# Mutating a nanobody against an abasic site processing protein

Target, an abasic site processing protein from Pseudidiomarina: MCGRMNVIAAPITQYLQEQLGLDFQTVDNSDLRPTQRVDVIMSSQRGLLQVTTHWGIQPTWAKHALINAKVETAAQKTTFKRAYAESRCLIPVSGWYEWRLENERKQKYLFSARNQQPLLMAGIVFKGKQGPELVTFTTAPTPTCAVYHDRMPLIIPSQHIDYWFNSTPAQLDAVARHVEDDAIAVERA

Starting nanobody binder, numbered sequentially along the chain: EVQLLESGGGLVQPGGSLRLSCAASGRTSSLYQMGWFRQAPGKGREFVATILIVLGFTYYGDSVKGRFTISRDNSKNTAYLQMNSLRAEDTAVYYCAAVSNPGIYLPPPSSYQYWGQGTQVTVSS

Predicted starting complex, target first:
């Protein structure tokens, strides 16, 4: 679930320079998977900056790596609440993939912005043994996305970037700032 | 450009402590990571410690974990290496190093862009 991303570097780099004045250097990966490097945006007193992470954390109590967290409950979960308060990030992507079971086989679908611009996925960053580690947020799907999967990535519209970075978890919980349904296109991959 | 200047090296007895400093000057606003490497005579350069400037995450080489602490004073653009419980095998030239690009985990020395001149630490009876 929400475990595969599409990254087309040149449009992302251009978009972030134009919209944010951010020099963002990433690489093409049309099949970005857990454990791999993921370039993210974080906020600091110096402004926005790029951080390189690896996707997923492995708590000592967990049988399996954790790659997602439900945004609806992250503020109350011991594992996620500190990072949600202190270490939020945005992940520029071109899209993401989901699979839907159709006639006993899984069909791949690509989700992307209808206007073909990059999307900003929401996430949180942890200290890992070998460097920063990423967990992405999921949320309830918009109606179009719900046809395919019962969760979707939390997508932050570009006009709400400051709100995402500067609000408390309580403020974010009270007013969700997620992408509108009509902004997402789906195609068979 | 960034210039790095180490200080605080010297002679110390086994079990003693030293604090190394690395002052950064120049275009320091672009720095992402500062760290320390060391080179003993006849050996290659060994990773000692690094700090991610914005996140504050610290990472240490296995031979120094629990004995050394890296920290940073953002107002002075200075990184510190507190070295405690020093041993003879800690004798080396210690180099400060820095990176202006993100995403460095425990990298080889060739990944660091800026290097200081080194400061000698000698642990001897």
């Amino acid at each position: 679930m929400c475990g595969r991303m599409n990254v087309i570097a040149a449009p992302i780099t251009q978009y972030l320079q134009e919209q944010l004045g951010l020099d963002f250097q990433t690489v093409d990966n049309s099949d970005l998977r857990p454990t791999q490097r993921v370039d993210v945006i974080m906020s600091s007193q110096r402004g926005l900056l790029q951080v390189t992470t690896h996707w997923g954390i492995q708590p000592t109590w967990a049988k399996h790596a954790l790659i997602n967290a439900k945004v609806e409950t992250a503020a109350q979960k011991t594992t996620f609440k500190r990072a949600y308060a202190e270490s939020r990030c945005l992940i520029p992507v071109s899209g993401w993939y989901e699979w839907r079971l159709e006639n006993e086989r899984k069909q791949k679908y690509l989700f992307s912005a209808r206007n073909q611009q990059p999307l900003l996925m929401a996430g949180i960053v942890f200290k890992g043994k070998q460097g920063p580690e990423l967990v992405t947020f999921t949320t309830a799907p918009t109606p179009t996305c719900a046809v395919y999967h019962d969760r979707m990535p939390l997508i932050i519209p570009s006009q709400h970037i400051d709100y995402w970075f500067n609000s408390t978890p309580a403020q974010l919980d009270a007013v969700a700032r997620h992408v509108e349904d009509d902004a997402i296109a789906v195609e068979r991959a | 450009e960034v210039q790095l200047l180490e200080s605080g090296g010297g002679l110390v007895q086994p079990g003693g402590s030293l604090r190394l400093s690395c002052a950064a000057s120049g275009r320091t606003s672009s720095l992402y990571q500062m760290g320390w490497f060391r080179q003993a005579p006849g050996k290659g350069r060994e990773f000692v410690a690094t700090i991610l400037i914005v996140l504050g995450f610290t990472y240490y080489g296995d031979s120094v974990k629990g004995r050394f602490t890296i920290s940073r004073d953002n107002s002075k653009n200075t990184a510190y290496l507190q070295m405690n419980s020093l041993r003879a095998e800690d004798t080396a030239v210690y180099y400060c190093a820095a990176v202006s690009n993100p995403g460095i985990y425990l990298p080889p020395p060739s990944s660091y862009q800026y290097w200081g001149q080194g400061t000698q630490v000698t642990v001897s009876s």

All structures and effects on binding were computed predictions, not measurements.

## Trial 1: L to K at position 55, F to P at position 57

Judged against the starting design, this variant's predicted hold on the target was far looser. In the binder's CDR2, L55 had packed against target M42 and P132, and F57 against target F126, K127 and P132. The variant could not be placed reliably, perhaps because a charged lysine and a small proline covered this largely nonpolar patch poorly.

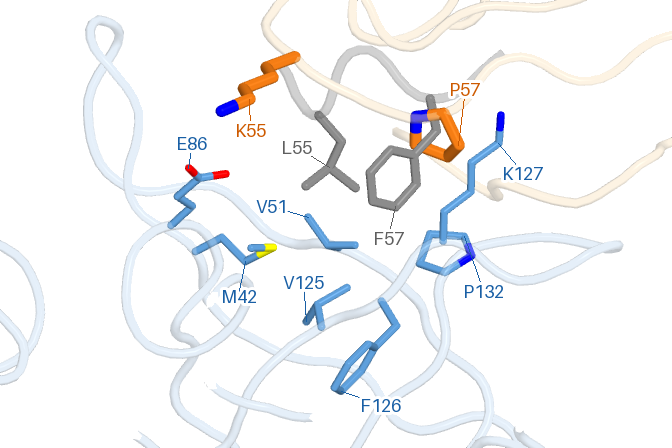
Binder L to K at position 55 and F to P at position 57, overlaid on the earlier pose near target M42, F126 and P132, with old side chains gray, new ones orange and target residues blue. Each close-up shows one of several predicted models, with close polar atoms joined by dashes; the text goes by what most predictions agree on, which may be fewer bonds.

## Trial 2: L to K at position 52, F to S at position 57

Carrying K52 and S57, the binder was predicted to be much weaker than the best design so far. Both original CDR2 side chains had rested on target P132, and no dependable pose emerged without them. Losing nonpolar cover was a plausible cause, though the two mutations could not be separated.

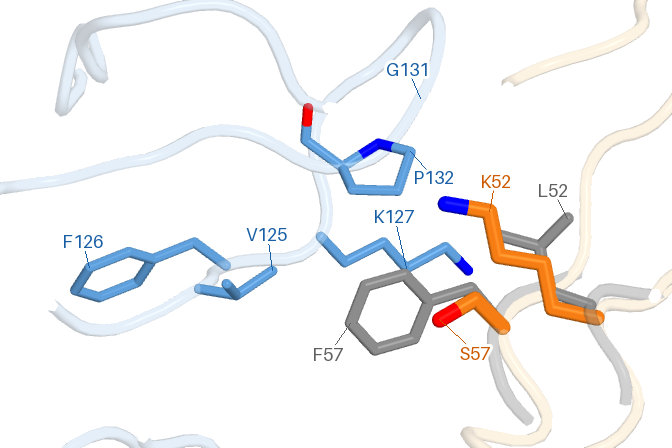
Binder L to K at position 52 and F to S at position 57, overlaid on the earlier pose near target F126 and P132.

## Trial 3: S to R at position 29, Y to I at position 59

After these mutations, the computed affinity was lower. Binder S29 in CDR1 had only grazed target R46, while Y59 in CDR2 had lain against target K127, K129 and G131 and hydrogen-bonded to the G128 backbone. The new pose was uncertain. Isoleucine could not make that bond, and arginine may have repelled R46.

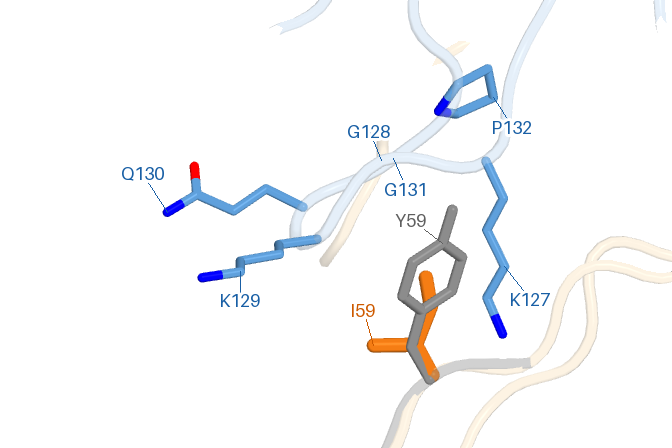
Binder Y to I at position 59, overlaid on the earlier pose beside target K127 to P132.

## Trial 4: Y to F at position 59

With F59 alone, modelled binding was worse, and the binder's placement was unclear. Phenylalanine kept the ring but lacked the hydroxyl, suggesting that the hydrogen bond to the target's G128 backbone had helped secure CDR2.

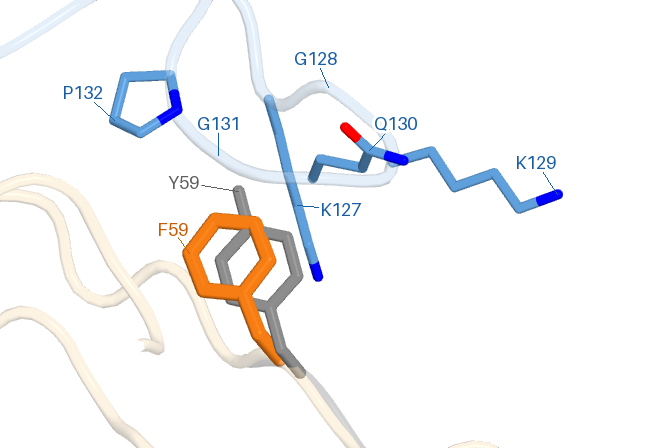
Binder Y to F at position 59, beside target K127 to P132.

## Trial 5: F to P at position 57, L to H at position 106

Grafting P57 and H106 onto the best design so far greatly loosened its predicted grip, leaving no trustworthy pose. Binder L106 in CDR3 had merely brushed target Q130, so the likelier cause was losing the F57 ring from target F126, K127 and P132.

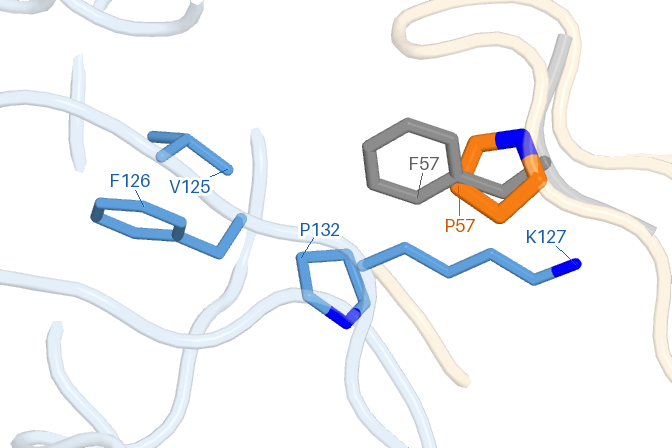
Binder F to P at position 57, overlaid on the earlier pose near target F126, K127 and P132.

## Trial 6: F to Q at position 57

Q57 seemed to diminish predicted affinity sharply, and the model could not settle on a pose. This mutation isolated position 57. A flexible, polar amide apparently could not replace a flat ring against target F126, K127 and P132.

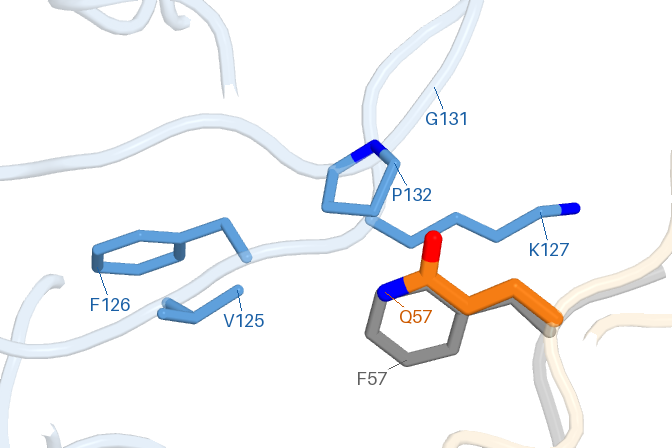
Binder F to Q at position 57, near target F126, K127 and P132.

## Trial 7: L to H at position 106

Against the best design so far, the H106 variant's predicted hold was neither firmer nor looser, so it was not kept. Histidine lost the faint touch on target Q130, while the backbones of binder S29 and L31 gained hydrogen bonds to target R46. This tolerance pointed to P57 as the cause of the loss in trial 5.

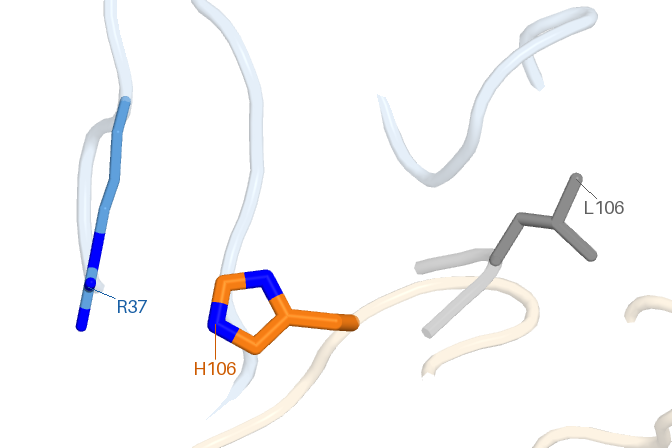
Binder L to H at position 106, near target R37, with the old binder overlaid on the new pose.

## Trial 8: P to H at position 102

Carrying H102, the binder was predicted to be about as strong as the best design so far, and the mutation was dropped. In CDR3, P102 had packed against target Q50. Histidine did too and also reached target Q25, but the extra contact brought no evident benefit.

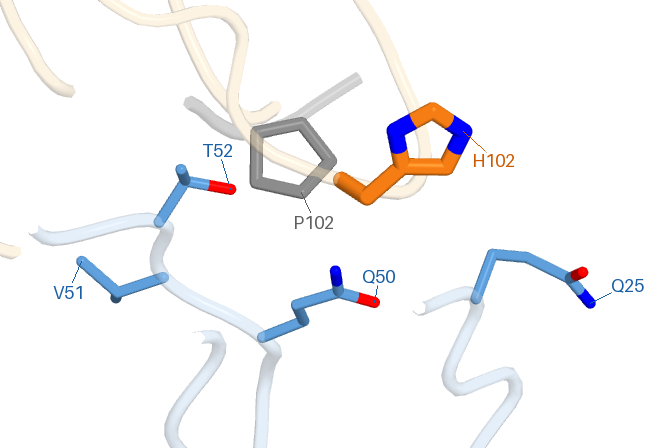
Binder P to H at position 102, near target Q25 and Q50.

## Trial 9: S to Y at position 29, L to F at position 52

After these mutations, the computed affinity was about the same, and neither was retained. Binder Y29 only skimmed target R46, as serine had, and F52 took over leucine's contact with target P132. Binder Y59 added a contact with target Q130, but the new rings seemed to find little more to grip.

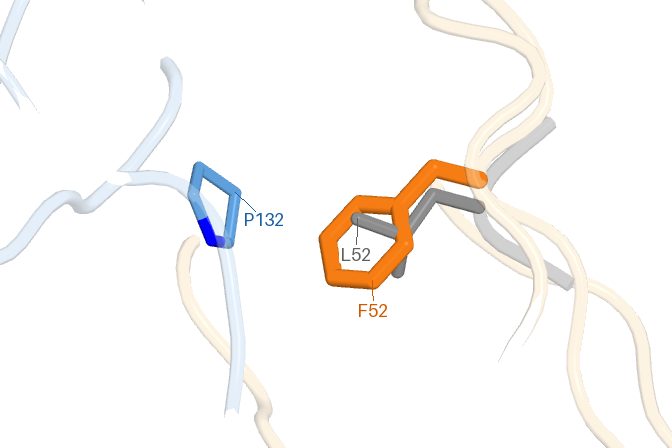
Binder L to F at position 52, beside target P132.

## Trial 10: F to W at position 57, G to R at position 103

With W57 and R103, modelled binding was far better, and this became the best design so far. The larger ring kept the contacts with target F126, K127 and P132 and extended to V125. In CDR3, G103 had scarcely met target T52, whereas arginine formed a salt bridge with target D23, hydrogen-bonded to its backbone and packed against Q25 and Q50. Either wider nonpolar cover or charge pairing could have driven the gain.

The pose also shifted. Binder S29 and L31 made backbone hydrogen bonds to target R46, and binder Y32 packed against it. Binder L52 left target P132, and binder V54 moved from target S44 and L49 to R46.

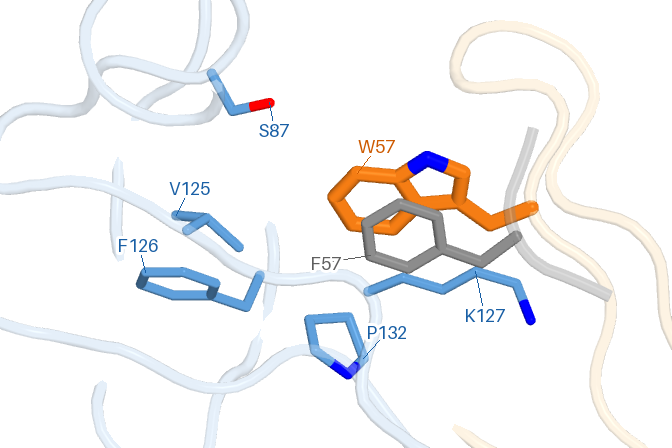
Binder F to W at position 57, near target V125, F126, K127 and P132.

## Trial 11: V to N at position 54, Y to K at position 105

Grafting N54 and K105 onto the best design so far left its predicted grip essentially unchanged, and both were set aside. In CDR2, N54 traded valine's contact with target R46 for packing on S44 and L49 and a hydrogen bond to S44. In CDR3, Y105 had hydrogen-bonded to target Q50 and the Q25 backbone and leaned on T52, which lysine only grazed. A gain and a loss may have cancelled.

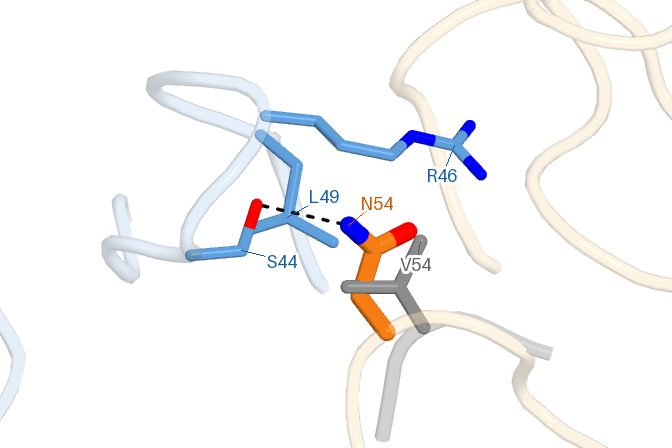
Binder V to N at position 54, near target S44, R46 and L49.

## Trial 12: Y to R at position 59

R59 seemed to diminish predicted affinity greatly. Tyrosine had stretched along the target loop from K127 to P132, now bonding to the K127 backbone. Arginine bonded to the Q130 backbone and packed only against G131. Binder L55 lost target M42, and binder W57 exchanged target F126 for M42. With trial 4, this suggested that the loop favored a ring and a hydroxyl together.

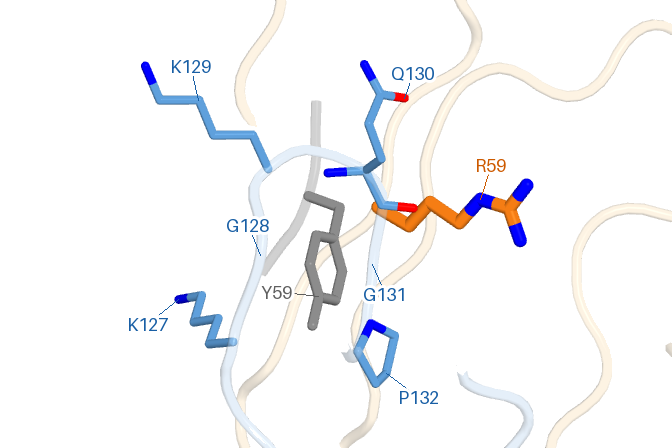
Binder Y to R at position 59, beside target K127 to P132.

## Trial 13: W to E at position 57, I to Y at position 104

Judged against the best design so far, this variant's predicted hold was far looser, with no reliable pose. Glutamate put a charge in place of the W57 ring. In CDR3, I104 had packed against target L49 and V51 and paired its backbone with Q50 and T52. Tyrosine may have fitted that strand poorly, but the change at 57 could have sufficed.

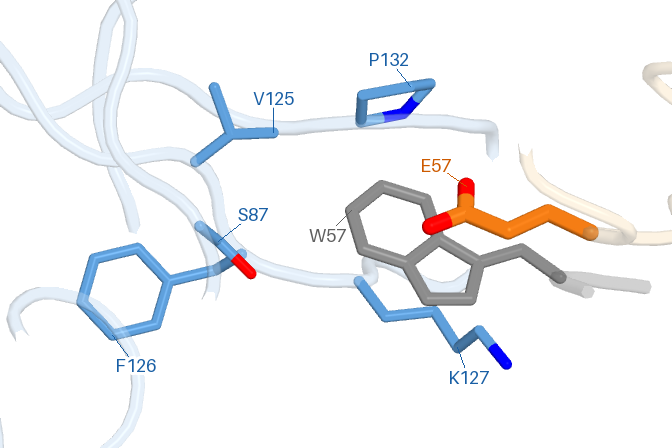
Binder W to E at position 57, near target V125, F126, K127 and P132.

## Trial 14: W to Q at position 57, I to N at position 104

Carrying Q57 and N104, the binder was predicted to be much weaker, and its position was unresolved. Polar amides replaced the side chains that had covered target V125 and F126 at one site and L49 and V51 at the other. Given trial 6, Q57 alone might have explained the loss.

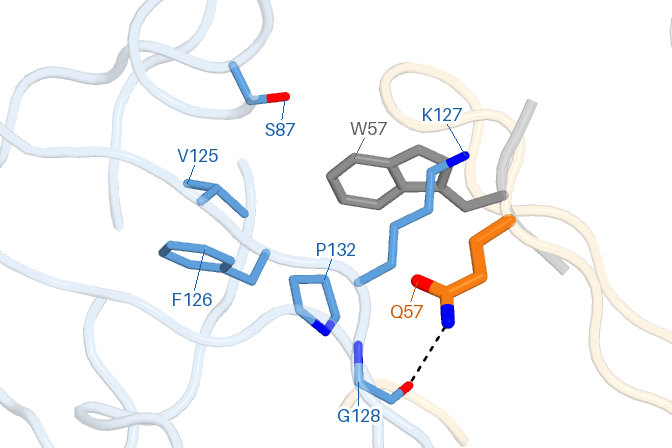
Binder W to Q at position 57, near target V125, F126, K127 and P132.

## Trial 15: L to Y at position 52, V to D at position 54

After these mutations, the computed affinity was higher, and both were carried forward. Binder Y52 reached target P132, which leucine no longer held. Where V54 had simply packed against target R46, aspartate formed a salt bridge with it, and also touched and hydrogen-bonded to S44. Binder L106 gained contacts with target R37, T52 and T53. Charge pairing plausibly helped, though neither mutation was tested alone.

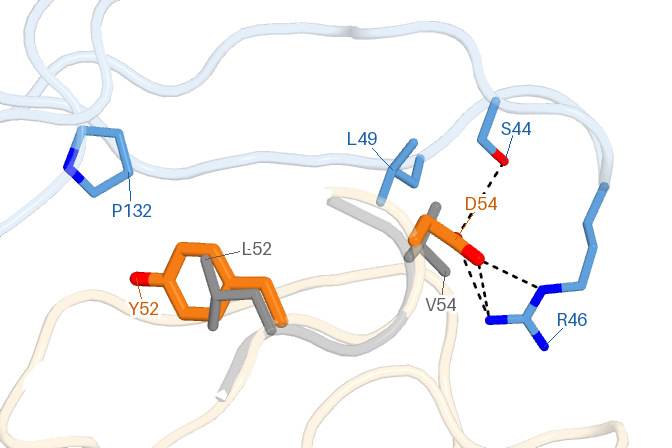
Binder L to Y at position 52 and V to D at position 54, near target S44, R46 and P132.

## Trial 16: W to N at position 57, I to R at position 104

With N57 and R104, modelled binding was far worse than for the best design so far, and no convincing pose was found. Asparagine removed the ring from target F126 and P132, while arginine replaced the nonpolar partner of target L49 and V51 with a charge. Either could have been responsible.

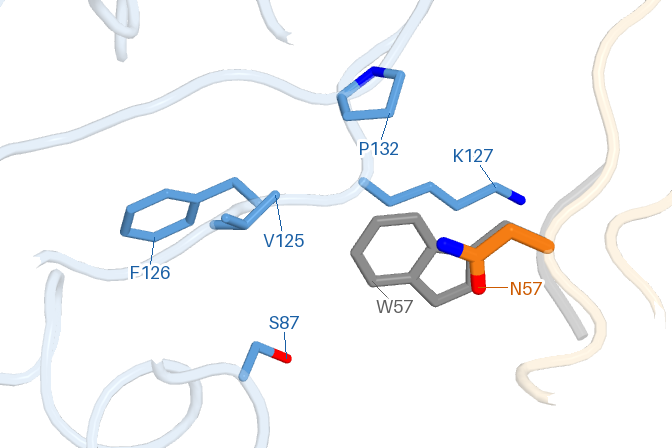
Binder W to N at position 57, overlaid on the earlier pose near target V125, F126, K127 and P132.

## Trial 17: P to G at position 107

Grafting G107 onto the best design so far improved its predicted grip, and it was kept. Proline in CDR3 had rested on target G131, whereas glycine made no lasting contact. Binder R103 and Y105 gained packing on target D23 and T52, respectively, but binder Y59 lost target K129, and binder L106 lost target R37 and T52. The contacts did not clearly explain the gain, although a more flexible loop may have settled better.

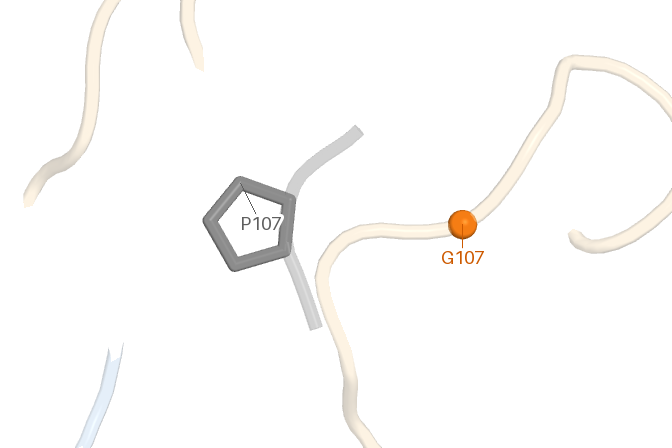
Binder P to G at position 107, with the old binder overlaid on the new pose and no target residue close enough to draw.

## Trial 18: W to D at position 57, I to N at position 104

D57 and N104 together seemed to diminish predicted affinity sharply and were discarded. Aspartate only brushed target K127. Asparagine preserved the backbone pairing with target Q50 and T52 but lost the packing on L49 and V51. Binder L55 also left target M42, and binder Y59 lost its bond to the target's K127 backbone. Backbone pairing apparently could not make up for these losses.

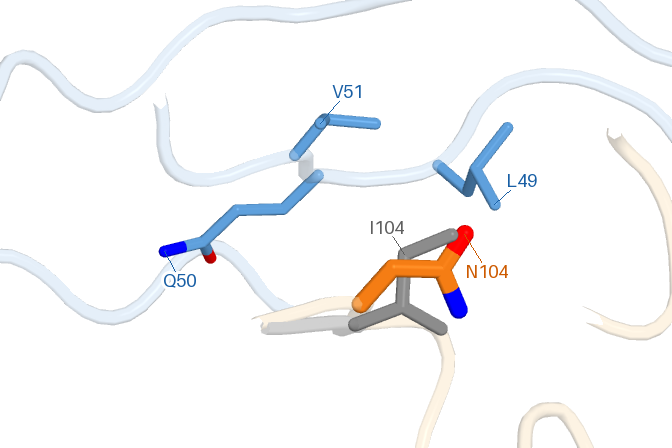
Binder I to N at position 104, near target L49, Q50 and V51.

## The final design and what the target wanted

The best design overall came from trial 17. It carried Y52, D54, W57, R103 and G107, had a confidently modelled interface, and was predicted to bind far better than the start.

Final sequence: EVQLLESGGGLVQPGGSLRLSCAASGRTSSLYQMGWFRQAPGKGREFVATIYIDLGWTYYGDSVKGRFTISRDNSKNTAYLQMNSLRAEDTAVYYCAAVSNPRIYLGPPSSYQYWGQGTQVTVSS

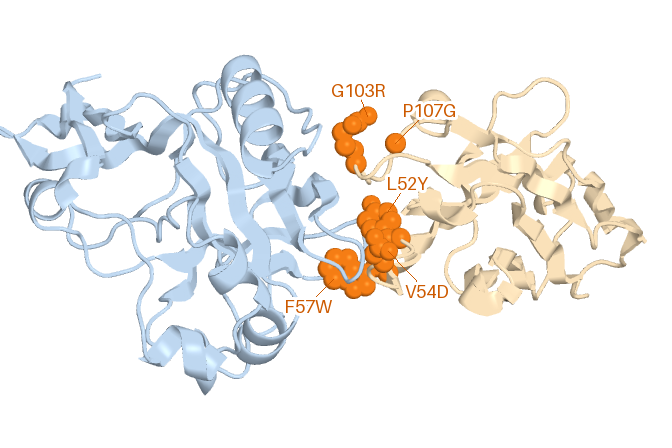
The final complex, with the target pale blue, the binder pale orange and side chains that differ from the start as orange spheres.

The predictions favored a large aromatic residue at binder position 57, over target V125, F126, K127 and P132, and tyrosine at 59, packing along the adjoining loop and bonding to its backbone. Nearby, binder Y52 and L55 covered target P132 and M42. They also favored designs with complementary charges, binder D54 facing target R46 and binder R103 facing target D23, though each arrived with a second mutation.

In CDR3, the backbones of binder P102 and I104 paired with the target strand at Q50 and T52. Isoleucine suited target L49 and V51, but was never replaced alone. Glycine was favored over proline at 107, while 29, 102, 105 and 106 tolerated some change.

Above all, the predictions argued against small, polar or charged residues at 57 and against replacing Y59, even with phenylalanine.